Researcher: This site on the DUF2384 domain-containing protein mixes greasy side chains with charged and polar ones, so a binder has to suit both kinds of surface at once.

The target is: MADGLIQEIRDKWLQIIAFVEERFDKKPDLNAILFLIGVRELGELRDTPFSKEEKVHLMHIATCKILSYSGYYEHVGSDQNGWPAWENIIPLPNLGYLEQENLMRQHIVEYFEYEEIIQFH

The starting minibinder, of 65 residues, is: MTLKEYLETLTDDELKDTLAFMRGQSILFQKNSPEASEKAYKESEKYVESLSREELIEAIEEYKS

Modelled complex:
């Protein structure tokens, strides 16, 4: 049971990587995927590049959105710039980096499933 | 593809962004504070500029070890 779920998440993660790579001609890392999720959550059409500060905020918005599925964050409205605002509800677990990555990958898979962004096989 | 092989496909700027992200994200989980994470991210931008390409790759590999 657990081995099958781990393999299912890994398989779906690889499909997400392939989907993003096809669109951007480059294999994404975790921060690139979080940035793209953040842009999607913002929903703003933009004709200028985001600053580095804005990219960091977008990656954080993505992190809040995906971890909200497990109750870590709650959407509380918009900030002074109109961007989604989130409140931390449950403390994040104290994880080593690899465990943090695994948690994030699992929730990113859920995001792509819930939002129906790609059709998994 | 190994981690090292993947990192060798990245530009210096992409390696710097990756390492800065890892440092900021680690602080988010450690301190449960987006403000501390953003500060760590910004402080890391200066730190990563001081590193050679080889040092960047080694530092990223250390996080994933």
């Amino acid at each position: 049971m657990a081995d099958g779920l781990i393999q299912e998440i890994r398989d779906k993660w690889l499909q997400i990587i392939a989907f993003v790579e096809e669109r951007f001609d480059k294999k994404p890392d975790l921060n690139a995927i979080l940035f793209l999720i953040g842009v999607r959550e913002l929903g703003e059409l933009r004709d200028t590049p985001f600053s580095k500060e804005e990219k960091v905020h977008l990656m954080h918005i993505a992190t809040c959105k995906i971890l909200s599925y497990s109750g870590y964050y709650e959407h509380v409205g918009s900030d002074q710039n109109g961007w989604p605002a989130w409140e931390n509800i449950i403390p994040l677990p104290n994880l080593g980096y690899l465990e943090q990555e695994n948690l994030m990958r699992q929730h990113i898979v859920e995001y792509f499933e819930y939002e129906e962004i790609i059709q998994f096989h | 593809m190994t981690l090292k092989e993947y990192l060798e496909t990245l530009t210096d700027d992409e390696l710097k962004d990756t390492l800065a992200f890892m440092r900021g994200q680690s602080i988010l989980f450690q301190k449960n504070s987006p403000e501390a994470s953003e500060k760590a991210y910004k402080e890391s931008e200066k730190y990563v500029e001081s590193l050679s390409r080889e040092e960047l790759i080694e530092a990223i590999e250390e996080y994933k070890s």

Modeller: Every structure and binding outcome here is computed rather than measured. Each step compares a mutation with the incumbent, the best design so far, and only improvements are carried forward.

Researcher: Judge the binder's N32->D variant: does binding drop?

Modeller: Yes, predicted binding drops sharply. In a binder loop, N32 hydrogen-bonds to target N88 and the backbone of target L92. Aspartate still touches N88 but makes neither bond, perhaps because it lacks the amide's hydrogen-bond donor.

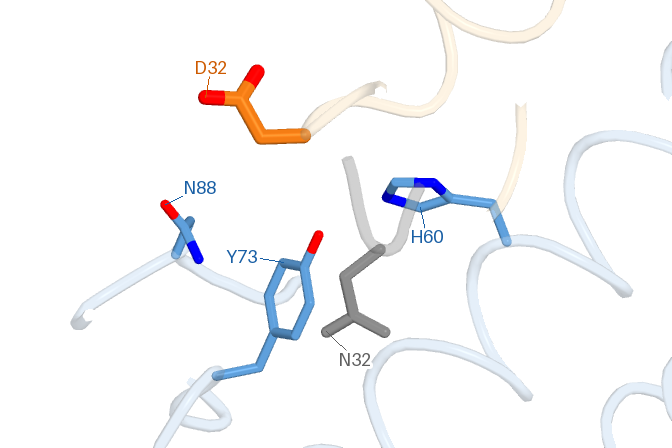
N32->D near target H60, Y73 and N88, with the old side chain overlaid in gray, the new in orange and target residues in blue. Dashes in these pictures mark polar contacts in a single prediction; some don't hold up in repeat predictions, and the text doesn't count them.

Researcher: Does F29->Y push affinity up or down?

Modeller: Far down, by prediction. F29, on binder helix 2, nestles among target L92, P93, L95, Q100 and L103. The tyrosine variant cannot be placed reliably; this largely nonpolar pocket may not accommodate a hydroxyl.

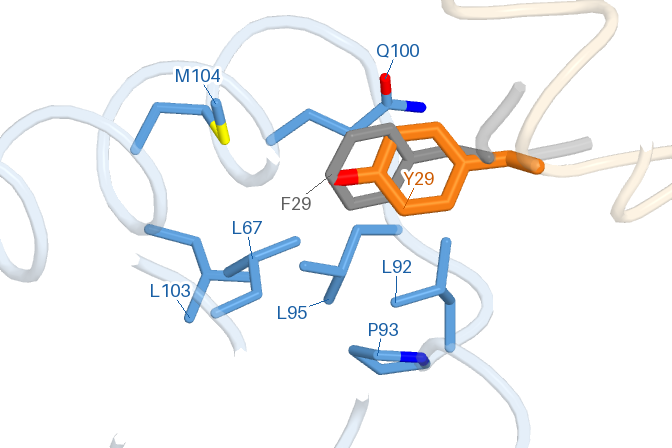
F29->Y among target L92, P93, L95 and L103.

Researcher: True or false: P34->I would favor binding.

Modeller: False; it is expected to disfavor binding. Either residue meets target H60 from binder helix 3. Binder S37 and E38 gain hydrogen bonds to that histidine, but binder K42 loses its salt bridge to target E53, and binder Y41 leaves target M59. The losses may outweigh the gains.

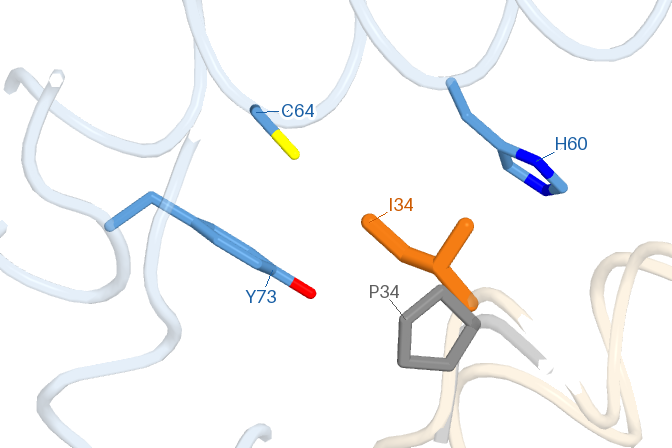
P34->I with target H60, C64 and Y73.

Researcher: Does binding drop with Q25->R?

Modeller: Yes, modelled binding drops. Q25, on binder helix 2, only skims the target. Arginine hydrogen-bonds to target N31 and Y97, but binder F21 loses contact with target L30 and L34, suggesting that the longer side chain disturbs its neighbours.

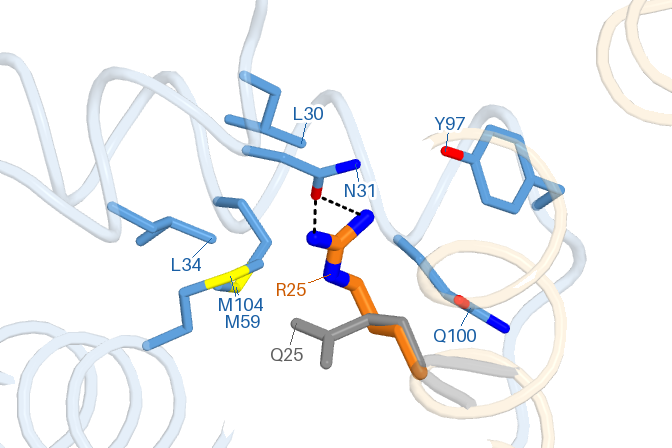
Q25->R with target L30, N31, L34 and Y97.

Researcher: Which way does L28->T move affinity?

Modeller: Steeply down in the prediction. L28, on binder helix 2, rests against target H60 and L92. Threonine yields no dependable arrangement of the complex. Its polarity and poorer fit to a helix could both contribute.

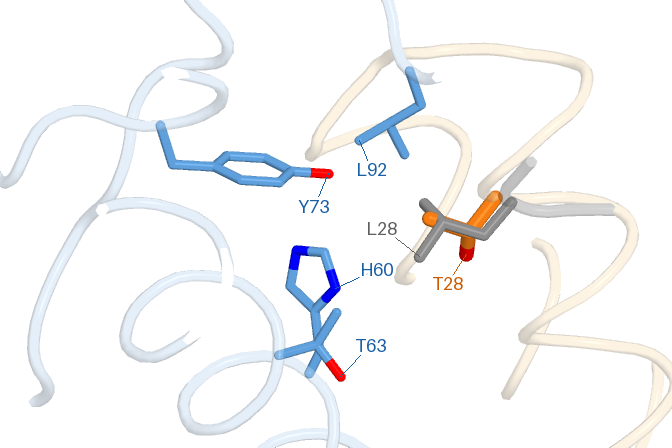
L28->T with target H60, T63, Y73 and L92.

Researcher: True or false: S26->T would improve on the incumbent.

Modeller: False; predicted binding is about the same, so serine stays. At this helix 2 position, both residues just brush target Y97 and Q100, and the extra methyl seems tolerated.

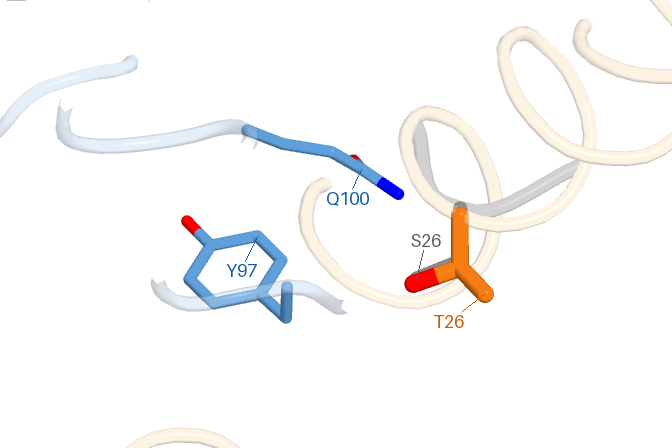
S26->T beside target Y97 and Q100.

Researcher: Judge S26->G, then: does binding fall?

Modeller: Yes, it is predicted to fall heavily, and the binder's placement becomes uncertain. Serine's light contacts hardly explain that. Glycine's flexibility may loosen helix 2 in a way that serine and threonine do not.

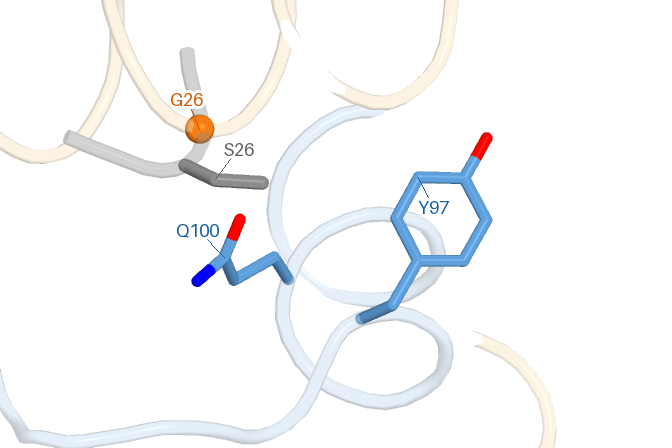
S26->G beside target Y97 and Q100.

Researcher: I'd welcome your opinion on Q25->Y: affinity up or down?

Modeller: Far down, as computed. Glutamine grazes target L34, T63, Q100 and M104, whereas tyrosine gives no trustworthy bound structure. Together with the arginine result, this suggests limited room.

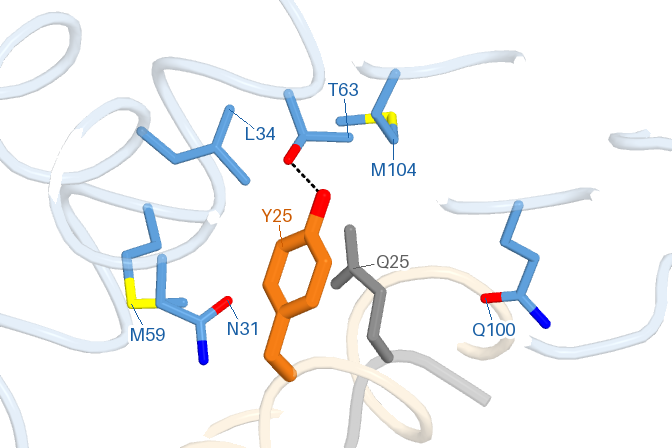
Q25->Y among target L34, T63, Q100 and M104.

Researcher: True or false: E38->I would favor binding.

Modeller: True in the prediction, and this becomes the incumbent. E38, on binder helix 3, puts a negative charge near target E53. Isoleucine instead lies against target E53 and V56, plausibly trading repulsion for nonpolar contact. The binder also shifts, bringing its Q25 against target L30 and Y97, while its Y6 loses hydrogen bonds to the target backbone.

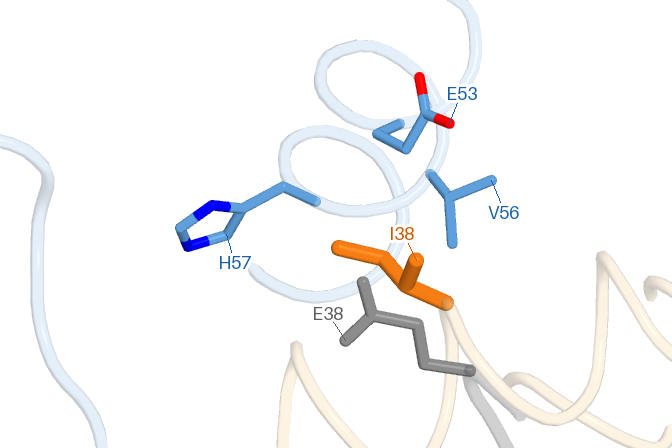
E38->I with target E53, V56 and H57.

Researcher: On that incumbent, does N32->P lower binding?

Modeller: Yes, predicted binding is much lower. Binder N32 now sits against target Y73 and N88, while proline scarcely reaches target W86 and N88. Like aspartate, it lacks the side-chain amide, and it may also constrain the loop.

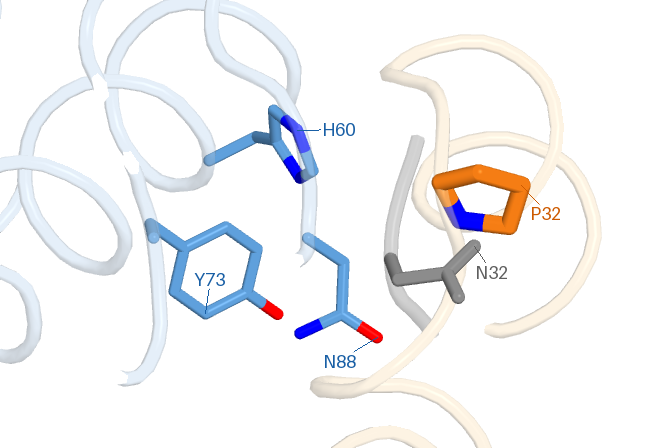
N32->P near target H60, Y73 and N88.

Researcher: With I38 in the binder, does Q25->Y send affinity up or down?

Modeller: Far down again, by prediction. The mutation removes a glutamine that now contacts target L30, Y97 and E101, and no reliable complex emerges. The ring apparently fits no better after the shift.

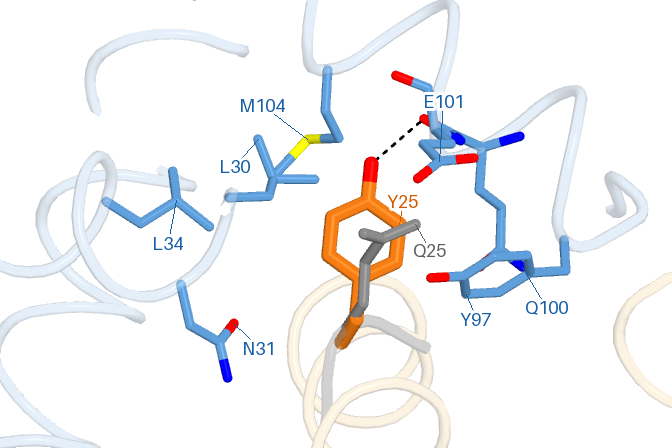
Q25->Y with target L30, Y97 and E101.

Researcher: True or false: S37->A would help binding.

Modeller: True, as modelled, so A37 joins I38 in the incumbent. Serine, on binder helix 3, lightly touches target V56 and H60, and alanine only brushes V56. The contacts don't explain the gain, though alanine's preference for helices might.

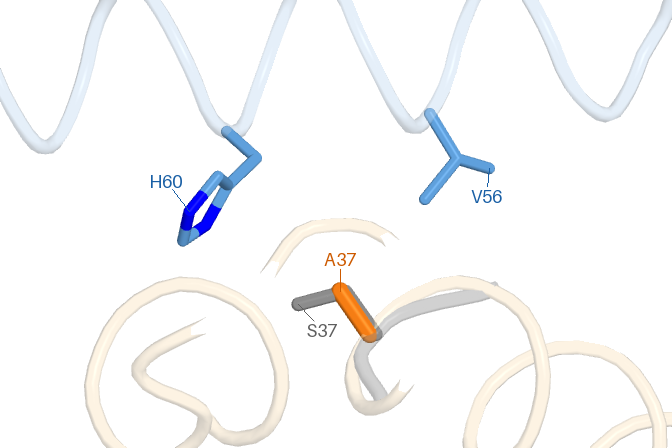
S37->A beside target V56 and H60.

Researcher: Judge the L28->F step: does binding drop?

Modeller: Yes, it is expected to. Binder L28 now leans on target M59. Phenylalanine reaches target H60, T63, C64, Y73 and L92, but the binder moves and its S26 loses a hydrogen bond to target Q100. Accommodating the ring seems to cost more than it brings.

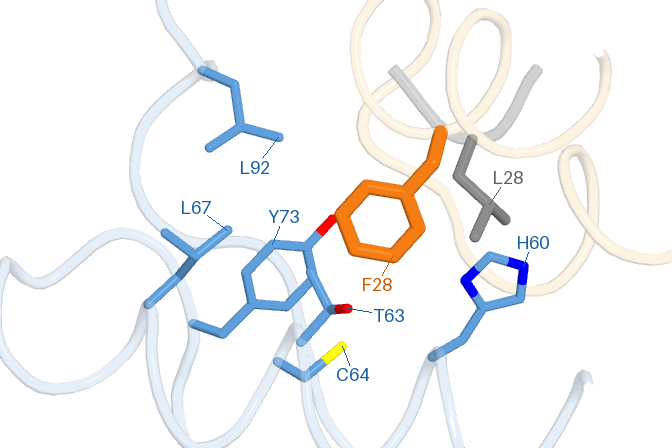
L28->F overlaid among target H60, T63, C64, Y73 and L92.

Researcher: And does L28->A push affinity up or down?

Modeller: Down, the prediction says. Alanine gives up target M59 and finds no consistent partner. Taken with threonine and phenylalanine, this suggests that the position suits a medium-sized nonpolar side chain.

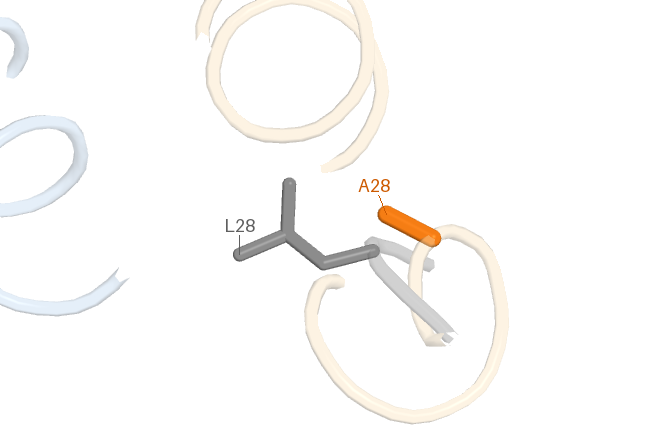
L28->A, with no target residue close enough to be drawn.

Researcher: True or false: the reversal I38->E would favor binding.

Modeller: False; it is predicted to disfavor binding strongly. Isoleucine's contacts with target E53 and V56 give way to a negative charge near E53, and the binder shifts. Its Y6 regains hydrogen bonds to the target backbone, which apparently cannot compensate.

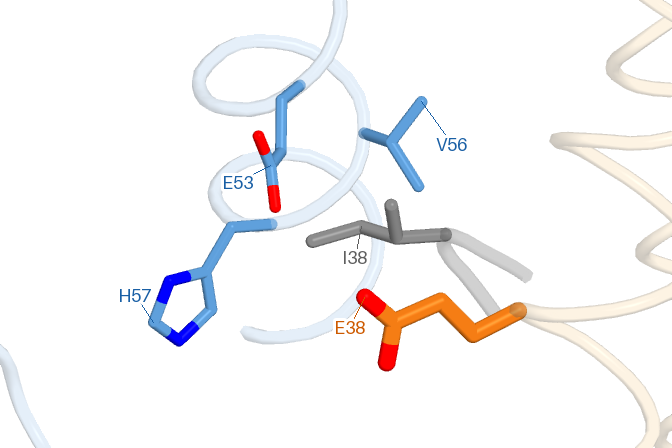
I38->E with target E53, V56 and H57.

Researcher: Judge F21->R: does binding drop?

Modeller: No, predicted binding climbs, and the mutation is kept. F21, on binder helix 2, lies against target D29 and N31, polar company for a greasy ring. Arginine forms a salt bridge with D29 and a backbone hydrogen bond to N31, probably a better chemical match. Binder Q25 also gains a hydrogen bond to target E101, although binder F29 loses target L92.

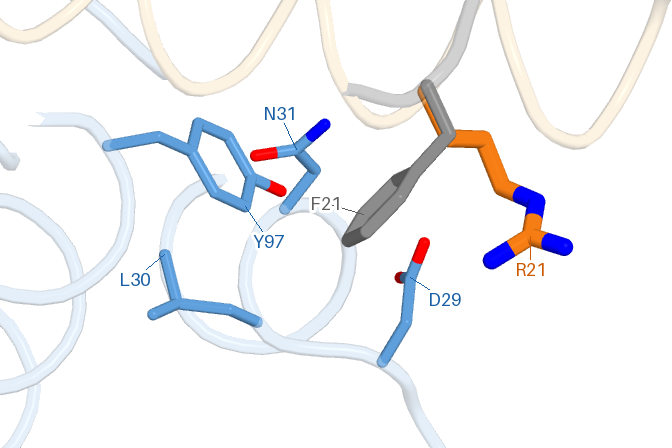
F21->R with target D29, L30, N31 and Y97.

Researcher: Which design comes out best overall?

Modeller: The F21->R/S37->A/E38->I variant, which is predicted to bind far better than the start and has a confidently modelled interface.

Its sequence is: MTLKEYLETLTDDELKDTLARMRGQSILFQKNSPEAAIKAYKESEKYVESLSREELIEAIEEYKS

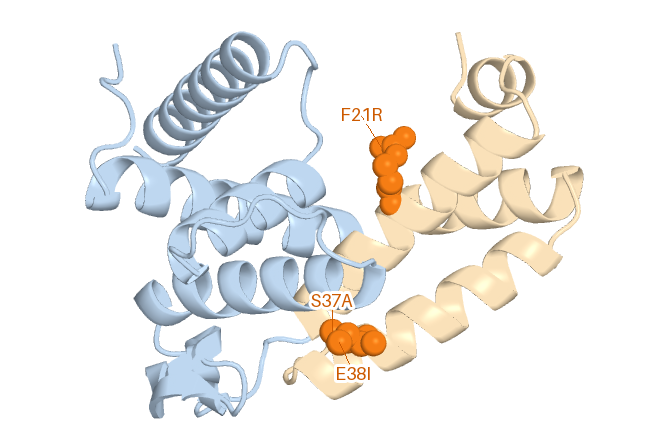
The whole final complex, with the target pale blue, the binder pale orange and F21->R/S37->A/E38->I as orange spheres.

Researcher: What does this target want from a binder?

Modeller: The predictions favor side chains that suit the target's acidic residues: arginine at binder position 21 to pair with target D29, and nonpolar isoleucine at 38 against target E53 and V56, with alanine next door at 37. They also favor closely fitted hydrophobic contacts, with binder F29 among target P93, L95, L103 and M104, and binder L28 on target M59.

Modest polar side chains supply the hydrogen bonds: binder Q25 to target Y97 and E101, binder S26 to target Q100, and binder N32 to target N88. Threonine is tolerated at 26, and proline is preferred to isoleucine at 34, beside target H57 and H60.

Other modelled contacts go untested by these steps. Binder M22 and Y63 touch target Y97, binder Y41 covers target V56 and M59, and binder K42 and E45 form salt bridges with target E53 and K52, respectively.

On the binder, the predictions disfavor glutamate at 38, tyrosine at 29, bulky residues at 25, glycine at 26, loss of the amide at 32, and smaller or aromatic replacements for leucine at 28.